Researcher: This site on monooxygenase YdhR sets hydrophobic side chains beside charged ones, so a binder has to cover oily surface without stranding charges away from water.

The target is: MAHLLQMDFKMKGPFGDEMAKEFSDLAKSINEEDGFIWKIWTENPEKNEAGGIYLFETKEAAENYLEMHSKRITSFGITDINAKIFNINAPLTHITKGPLKTLQG

The starting nanobody, numbered sequentially along its chain, is: QWQLVESGGGLVQAGGSLRLSCTASGFTFSVYAMGWYRQTAGNEREWVAFIDINGGTTYADSVKGRFTISRDNAKNTVYLQMNSLKPEDTAVYYCATITPFYGPRPGGAKYWGQGTPVTVSS

The two are predicted to dock like this:
Amino acid sequence: MAHLLQMDFKMKGPFGDEMAKEFSDLAKSINEEDGFIWKIWTENPEKNEAGGIYLFETKEAAENYLEMHSKRITSFGITDINAKIFNINAPLTHITKGPLKTLQG
Amino acid sequence: QWQLVESGGGLVQAGGSLRLSCTASGFTFSVYAMGWYRQTAGNEREWVAFIDINGGTTYADSVKGRFTISRDNAKNTVYLQMNSLKPEDTAVYYCATITPFYGPRPGGAKYWGQGTPVTVSS
């Protein structure tokens, strides 16, 4: 059953086009994670925040990724990590046209 | 244009000390983790030291207790203080930016300086 990971943390940069360029290899690698469906990359430069909204095929996949990724970003010096894993109300999400599968097809 | 320029290399006798500097320009230095690497002829570059965006450090086992990495974000500069130098420390030393969220090991380094040679004579 698909699960959504909400994650944010304090980060002073990079943002915008520089974020897109410098994080591109990480973004490609996330496509290879078990159970990964998609990610919306989020940023708020005014508040020094970054993060993502992730969709995973299972709760276990979301939990495994969260554990690994939190350790990874902590080793880089990231602090104030907030994360939650949610079930998805599929009927309501469908009515509002939320993407519950990859958009390629 | 991202630039990293190393300096401070040279010839030193075993047991001596050197301080390497690496000055960055063309990007926001303070938001990237940085590393020092070294390379001997015919070999791949080896990781030496890592400093995160908050100043947390890690070191390769071969240099722990002898080398200290530090950063001065106001000067866009990362340093490597090398003490108790040994002939096996002879190499070209490179500073590098670390791809965001990659670890300090090889494969994390993305942008490199041109290097500064260090020779430790016995």

Modeller: All structures and binding outcomes here are computed, not measured. Each trial alters the binder and is compared with the reference, the best design so far.

Researcher: In CDR1, V31 rests against target K12, G13 and P14. Is there any binding benefit from V31F?

Modeller: Yes, a predicted benefit, and V31F enters the reference. Phenylalanine meets the same residues, probably covering that loop more fully.

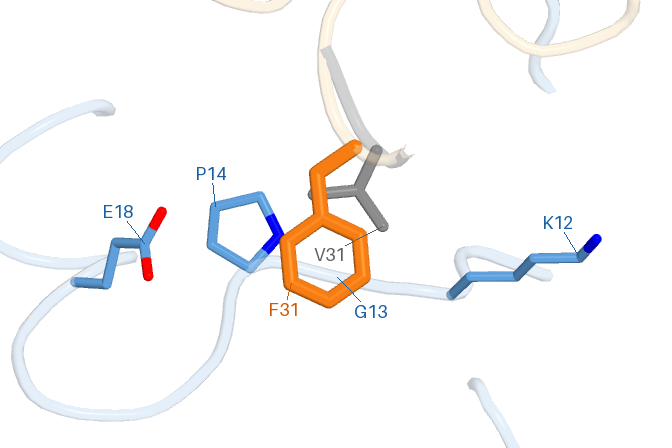
V31F beside target K12, G13, P14 and E18, with the old side chain gray, the new one orange and target residues blue. Dashes in these pictures mark polar contacts in a single prediction; a bond that most other predictions lack is treated as absent in the text.

Researcher: Binder Y32 touches target P14 and E22 and hydrogen-bonds to E18, while binder D52 lies against target F76 and G77. Is Y32N with D52I a help, a hindrance or neither?

Modeller: A large predicted hindrance. No reliable binding arrangement emerges, and neither substitution can be blamed separately.

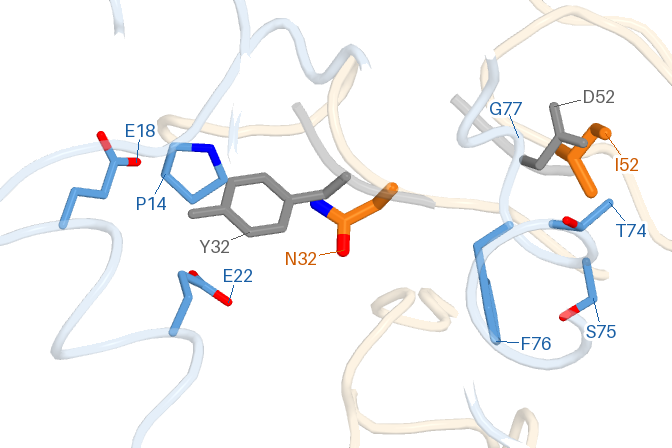
Y32N and D52I with target P14, E18, E22, F76 and G77.

Researcher: In CDR3, Y102 only grazes target D25, L26 and F76. Does binding survive Y102M intact?

Modeller: Yes, and it is predicted to improve, so Y102M is carried forward. Methionine settles against target L26, perhaps because a flexible chain fits there better than a ring. Binder I53 loses its packing against target F76.

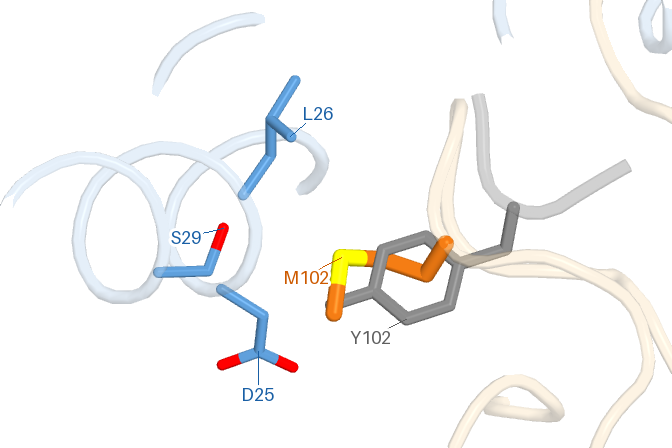
Y102M near target D25, L26 and S29.

Researcher: In CDR3, F101 sits among target F9, F23, L26, I73, F76 and I78, and binder Y111 touches and hydrogen-bonds to target E22. True or false: F101T with Y111N would favor binding.

Modeller: False; predicted binding is far worse. T101 instead meets target D25 and L26, with a backbone hydrogen bond to R72. Binder N111 keeps only the hydrogen bond, and binder K110 loses its salt bridge to target E22. Vacating the hydrophobic pocket may be costly, but the two substitutions' effects are entangled.

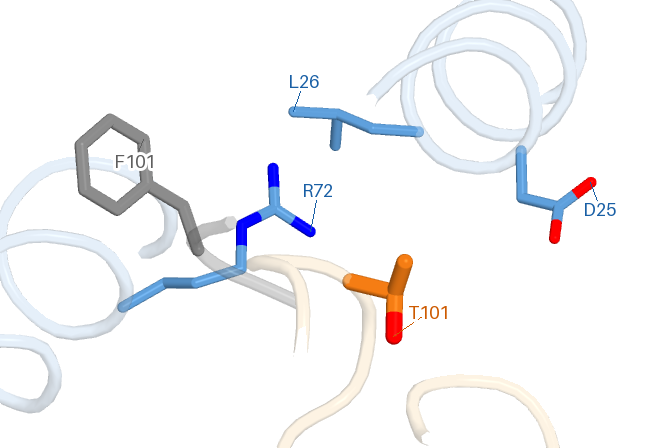
F101T near target D25, L26 and R72, with the old binder laid onto the new pose.

Researcher: Binder P100, also in CDR3, contacts target E22 and F23. Is P100L an upgrade or a downgrade?

Modeller: A steep predicted downgrade, with no dependable placement of the binder. Proline's constrained backbone may shape the loop that presents its neighbor F101.

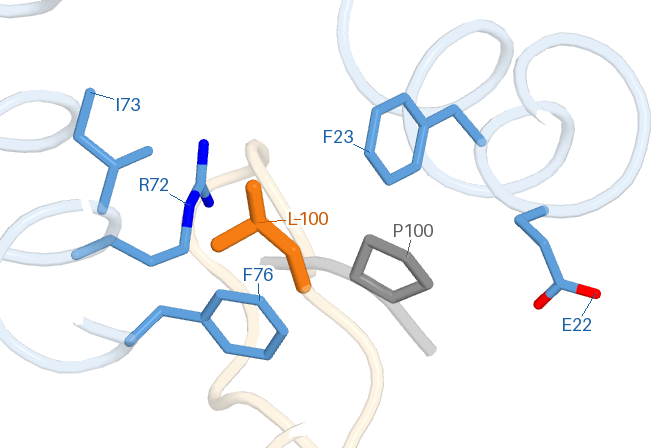
P100L with target E22, F23, R72, I73 and F76.

Researcher: Returning to binder F101 in its hydrophobic pocket, is binding lower or higher after F101I?

Modeller: Much lower in the prediction, and the new contacts are uncertain. Hydrophobicity alone seems insufficient: a shorter, branched chain probably cannot fill the ring's space.

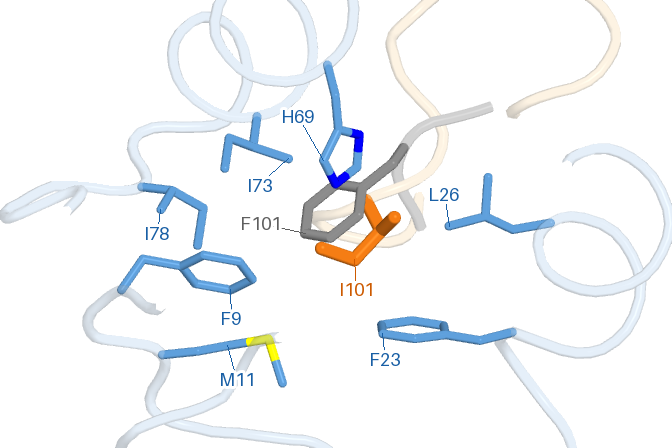
F101I with target F9, F23, L26, I73 and I78.

Researcher: In CDR3, K110 forms a salt bridge with target E22 and a hydrogen bond to the backbone of target K21. Any benefit from K110Y?

Modeller: None. It's a serious predicted liability, leaving no trustworthy model of the complex. Losing the positive charge beside that glutamate is a plausible cause.

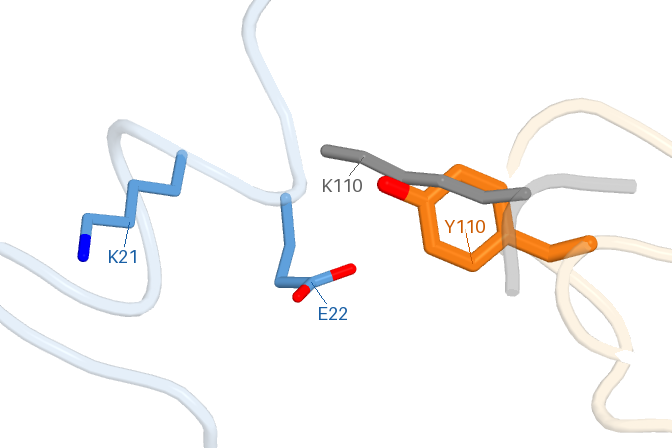
K110Y beside target K21 and E22.

Researcher: F101Y adds a hydroxyl to the binder ring that contacts target F9, F23 and their pocket neighbors. What is your verdict?

Modeller: A major hindrance, as modelled. Tyrosine keeps the pocket contacts and adds target H69 and R72, while binder M102 loses target L26. The contacts alone hardly explain so large a drop; burying a polar hydroxyl may be the cost.

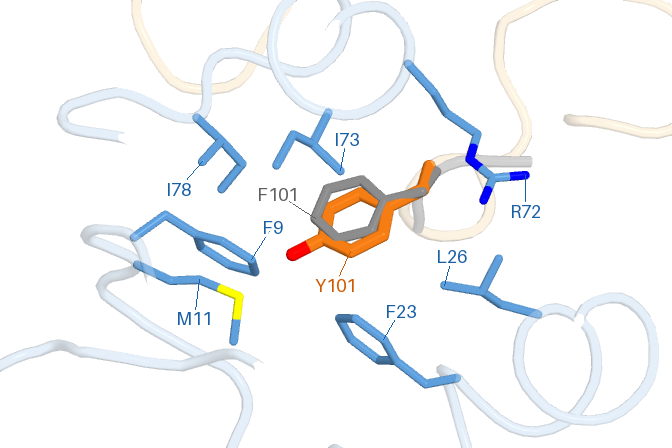
F101Y with target F9, F23, L26, R72, I73 and I78.

Researcher: In CDR2, D52 lies against target F76 and G77. Does binding survive D52F intact?

Modeller: No, it is expected to weaken sharply, and the binder finds no convincing position. The ring may crowd the spot where binder I53 and N54 hydrogen-bond to the target backbone.

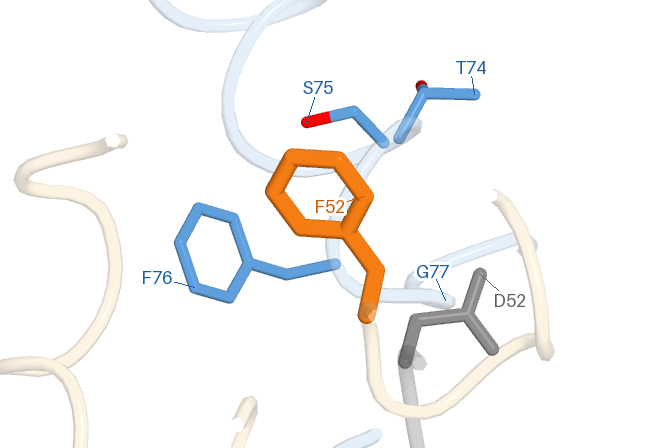
D52F near target T74, S75, F76 and G77.

Researcher: In CDR3, G103 just brushes target F76, and binder K110 engages target K21 and E22. True or false: G103Y with K110R would favor binding.

Modeller: False; predicted binding is about the same, so the reference stands. Y103 reaches target R72. R110 touches target E22 and keeps the salt bridge, but loses the bond to K21. Both substitutions could be neutral, or they could offset each other.

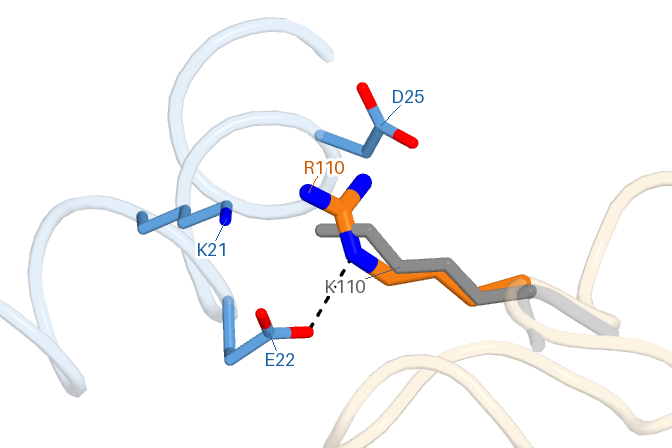
K110R with target K21, E22 and D25.

Researcher: Binder F31 covers target K12, G13 and P14, and binder K110 pairs with target E22. Is F31L with K110G an upgrade or a downgrade?

Modeller: A large computed downgrade, without a reliable bound structure. A ring and a charge disappear together, and either loss could matter.

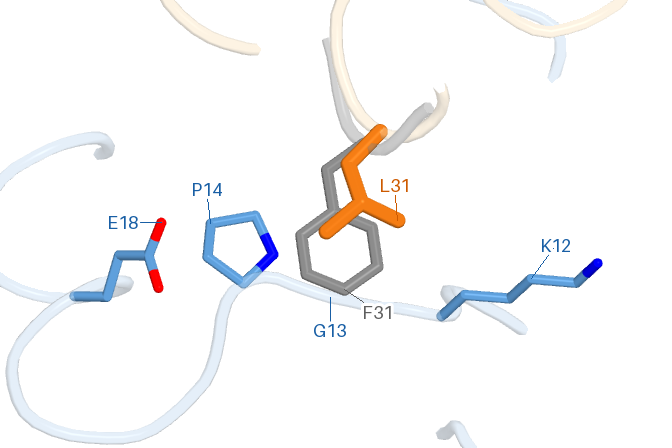
F31L near target K12, G13, P14 and E18.

Researcher: In CDR3, I98 touches target F76, and binder P100 touches target E22 and F23. Is binding lower or higher after I98E with P100E?

Modeller: Far lower, by prediction, and the geometry is unresolved. Carboxylates probably suit neither the target's rings nor its acidic helix, though losing the proline might be enough.

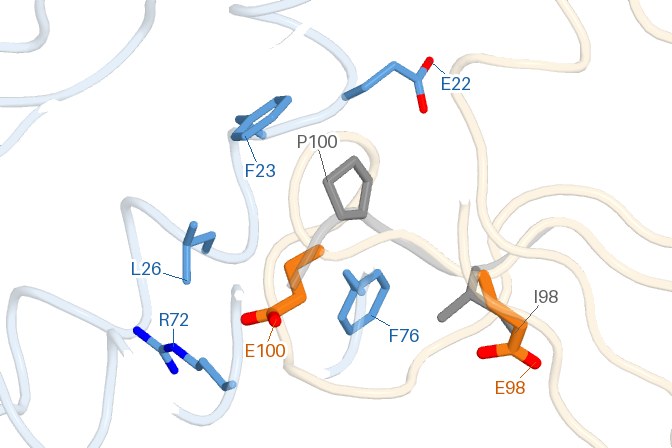
I98E and P100E near target E22, F23 and F76, with the variant laid onto the reference pose.

Researcher: Binder F31 spans the target loop from K12 to P14. Does F31N bring any benefit?

Modeller: None. It's a predicted liability. Asparagine touches only target G13, suggesting that a small polar side chain covers too little of the loop.

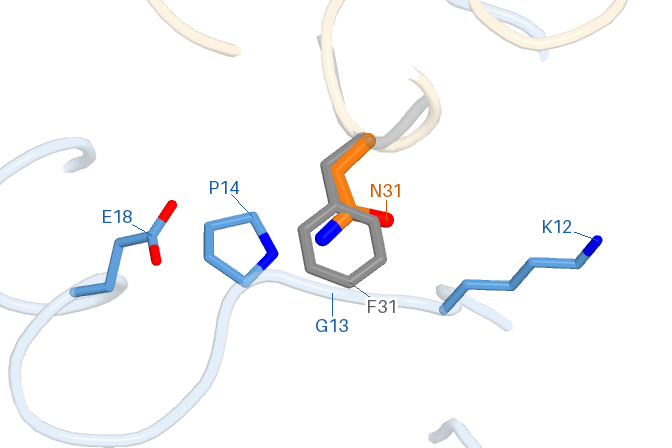
F31N beside target K12, G13, P14 and E18.

Researcher: D52L replaces the binder aspartate against target F76 and G77. A help, a hindrance or neither?

Modeller: A severe predicted hindrance, with no credible docking arrangement. Leucine, phenylalanine and, in a paired substitution, isoleucine all fare badly here, so the position may need something compact or polar.

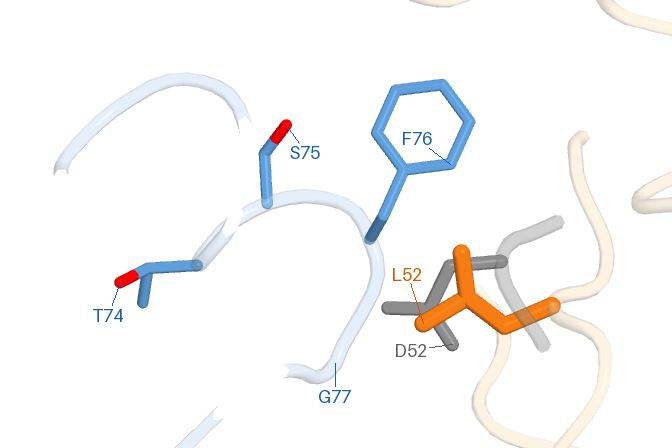
D52L with target T74, S75, F76 and G77.

Researcher: Binder F101 occupies the pocket lined by target F23, L26 and I73. Does binding come through F101D intact?

Modeller: No, modelled binding weakens greatly. Aspartate contacts target L26 and D25, close to the latter's negative charge. An empty pocket and repulsion probably both contribute.

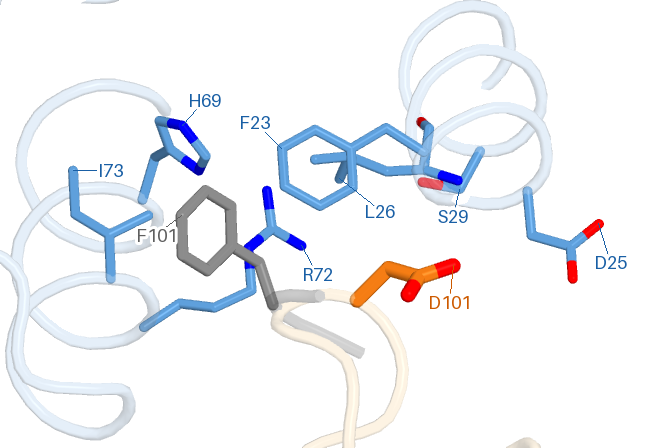
F101D near target F23, D25, L26 and I73.

Researcher: Binder I98 rests on target F76, while binder T99 only skims target E22, D25 and F76. True or false: I98V with T99K would favor binding.

Modeller: True, as a prediction, and both join the reference. V98 still touches target F76, K99 lies against target D25 and forms a salt bridge with it, and binder framework residue W2 gains contact with target E18. The new charge pair is a plausible reason, but neither substitution is assessed alone.

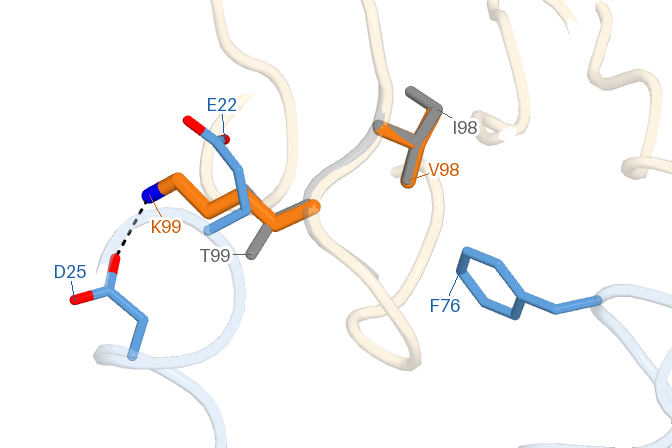
I98V and T99K with target E22, D25 and F76.

Researcher: Which design ranks highest overall?

Modeller: The one carrying V31F, I98V, T99K and Y102M. Its predicted binding is far better than the starting design's, and its interface is modelled with confidence.

Its sequence is: QWQLVESGGGLVQAGGSLRLSCTASGFTFSFYAMGWYRQTAGNEREWVAFIDINGGTTYADSVKGRFTISRDNAKNTVYLQMNSLKPEDTAVYYCATVKPFMGPRPGGAKYWGQGTPVTVSS

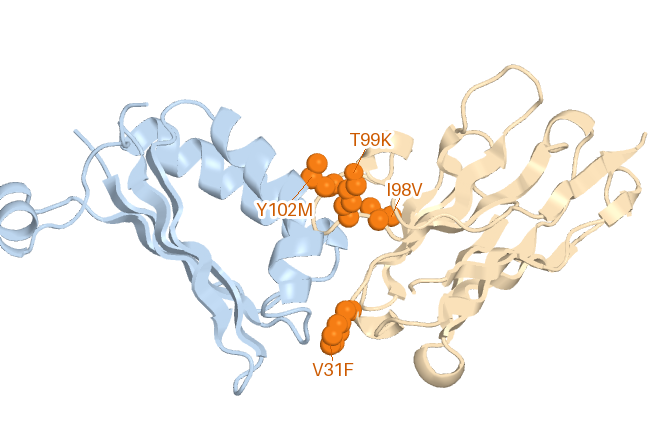
The whole final complex, with the target pale blue, the binder pale orange and side chains that differ from the start as orange spheres.

Researcher: What does this target want from a binder?

Modeller: The predictions favor phenylalanine at binder position 101, filling the hydrophobic pocket, with proline before it and methionine after it against target L26. They also favor a broad ring at binder 31 over the target's K12 to P14 loop, and retaining aspartate at binder 52. The best design places a small hydrophobic residue at 98 against target F76, and lysines at 99 and 110 opposite target D25 and E22. It keeps binder Y32 and Y111, which hydrogen-bond to target E18 and E22, though their individual importance is unresolved.

On the binder, the predictions argue against smaller or more polar residues at 101, even tyrosine, and against bulky hydrophobic residues at 52, asparagine at 31, replacing P100 or giving up the positive charge at 110.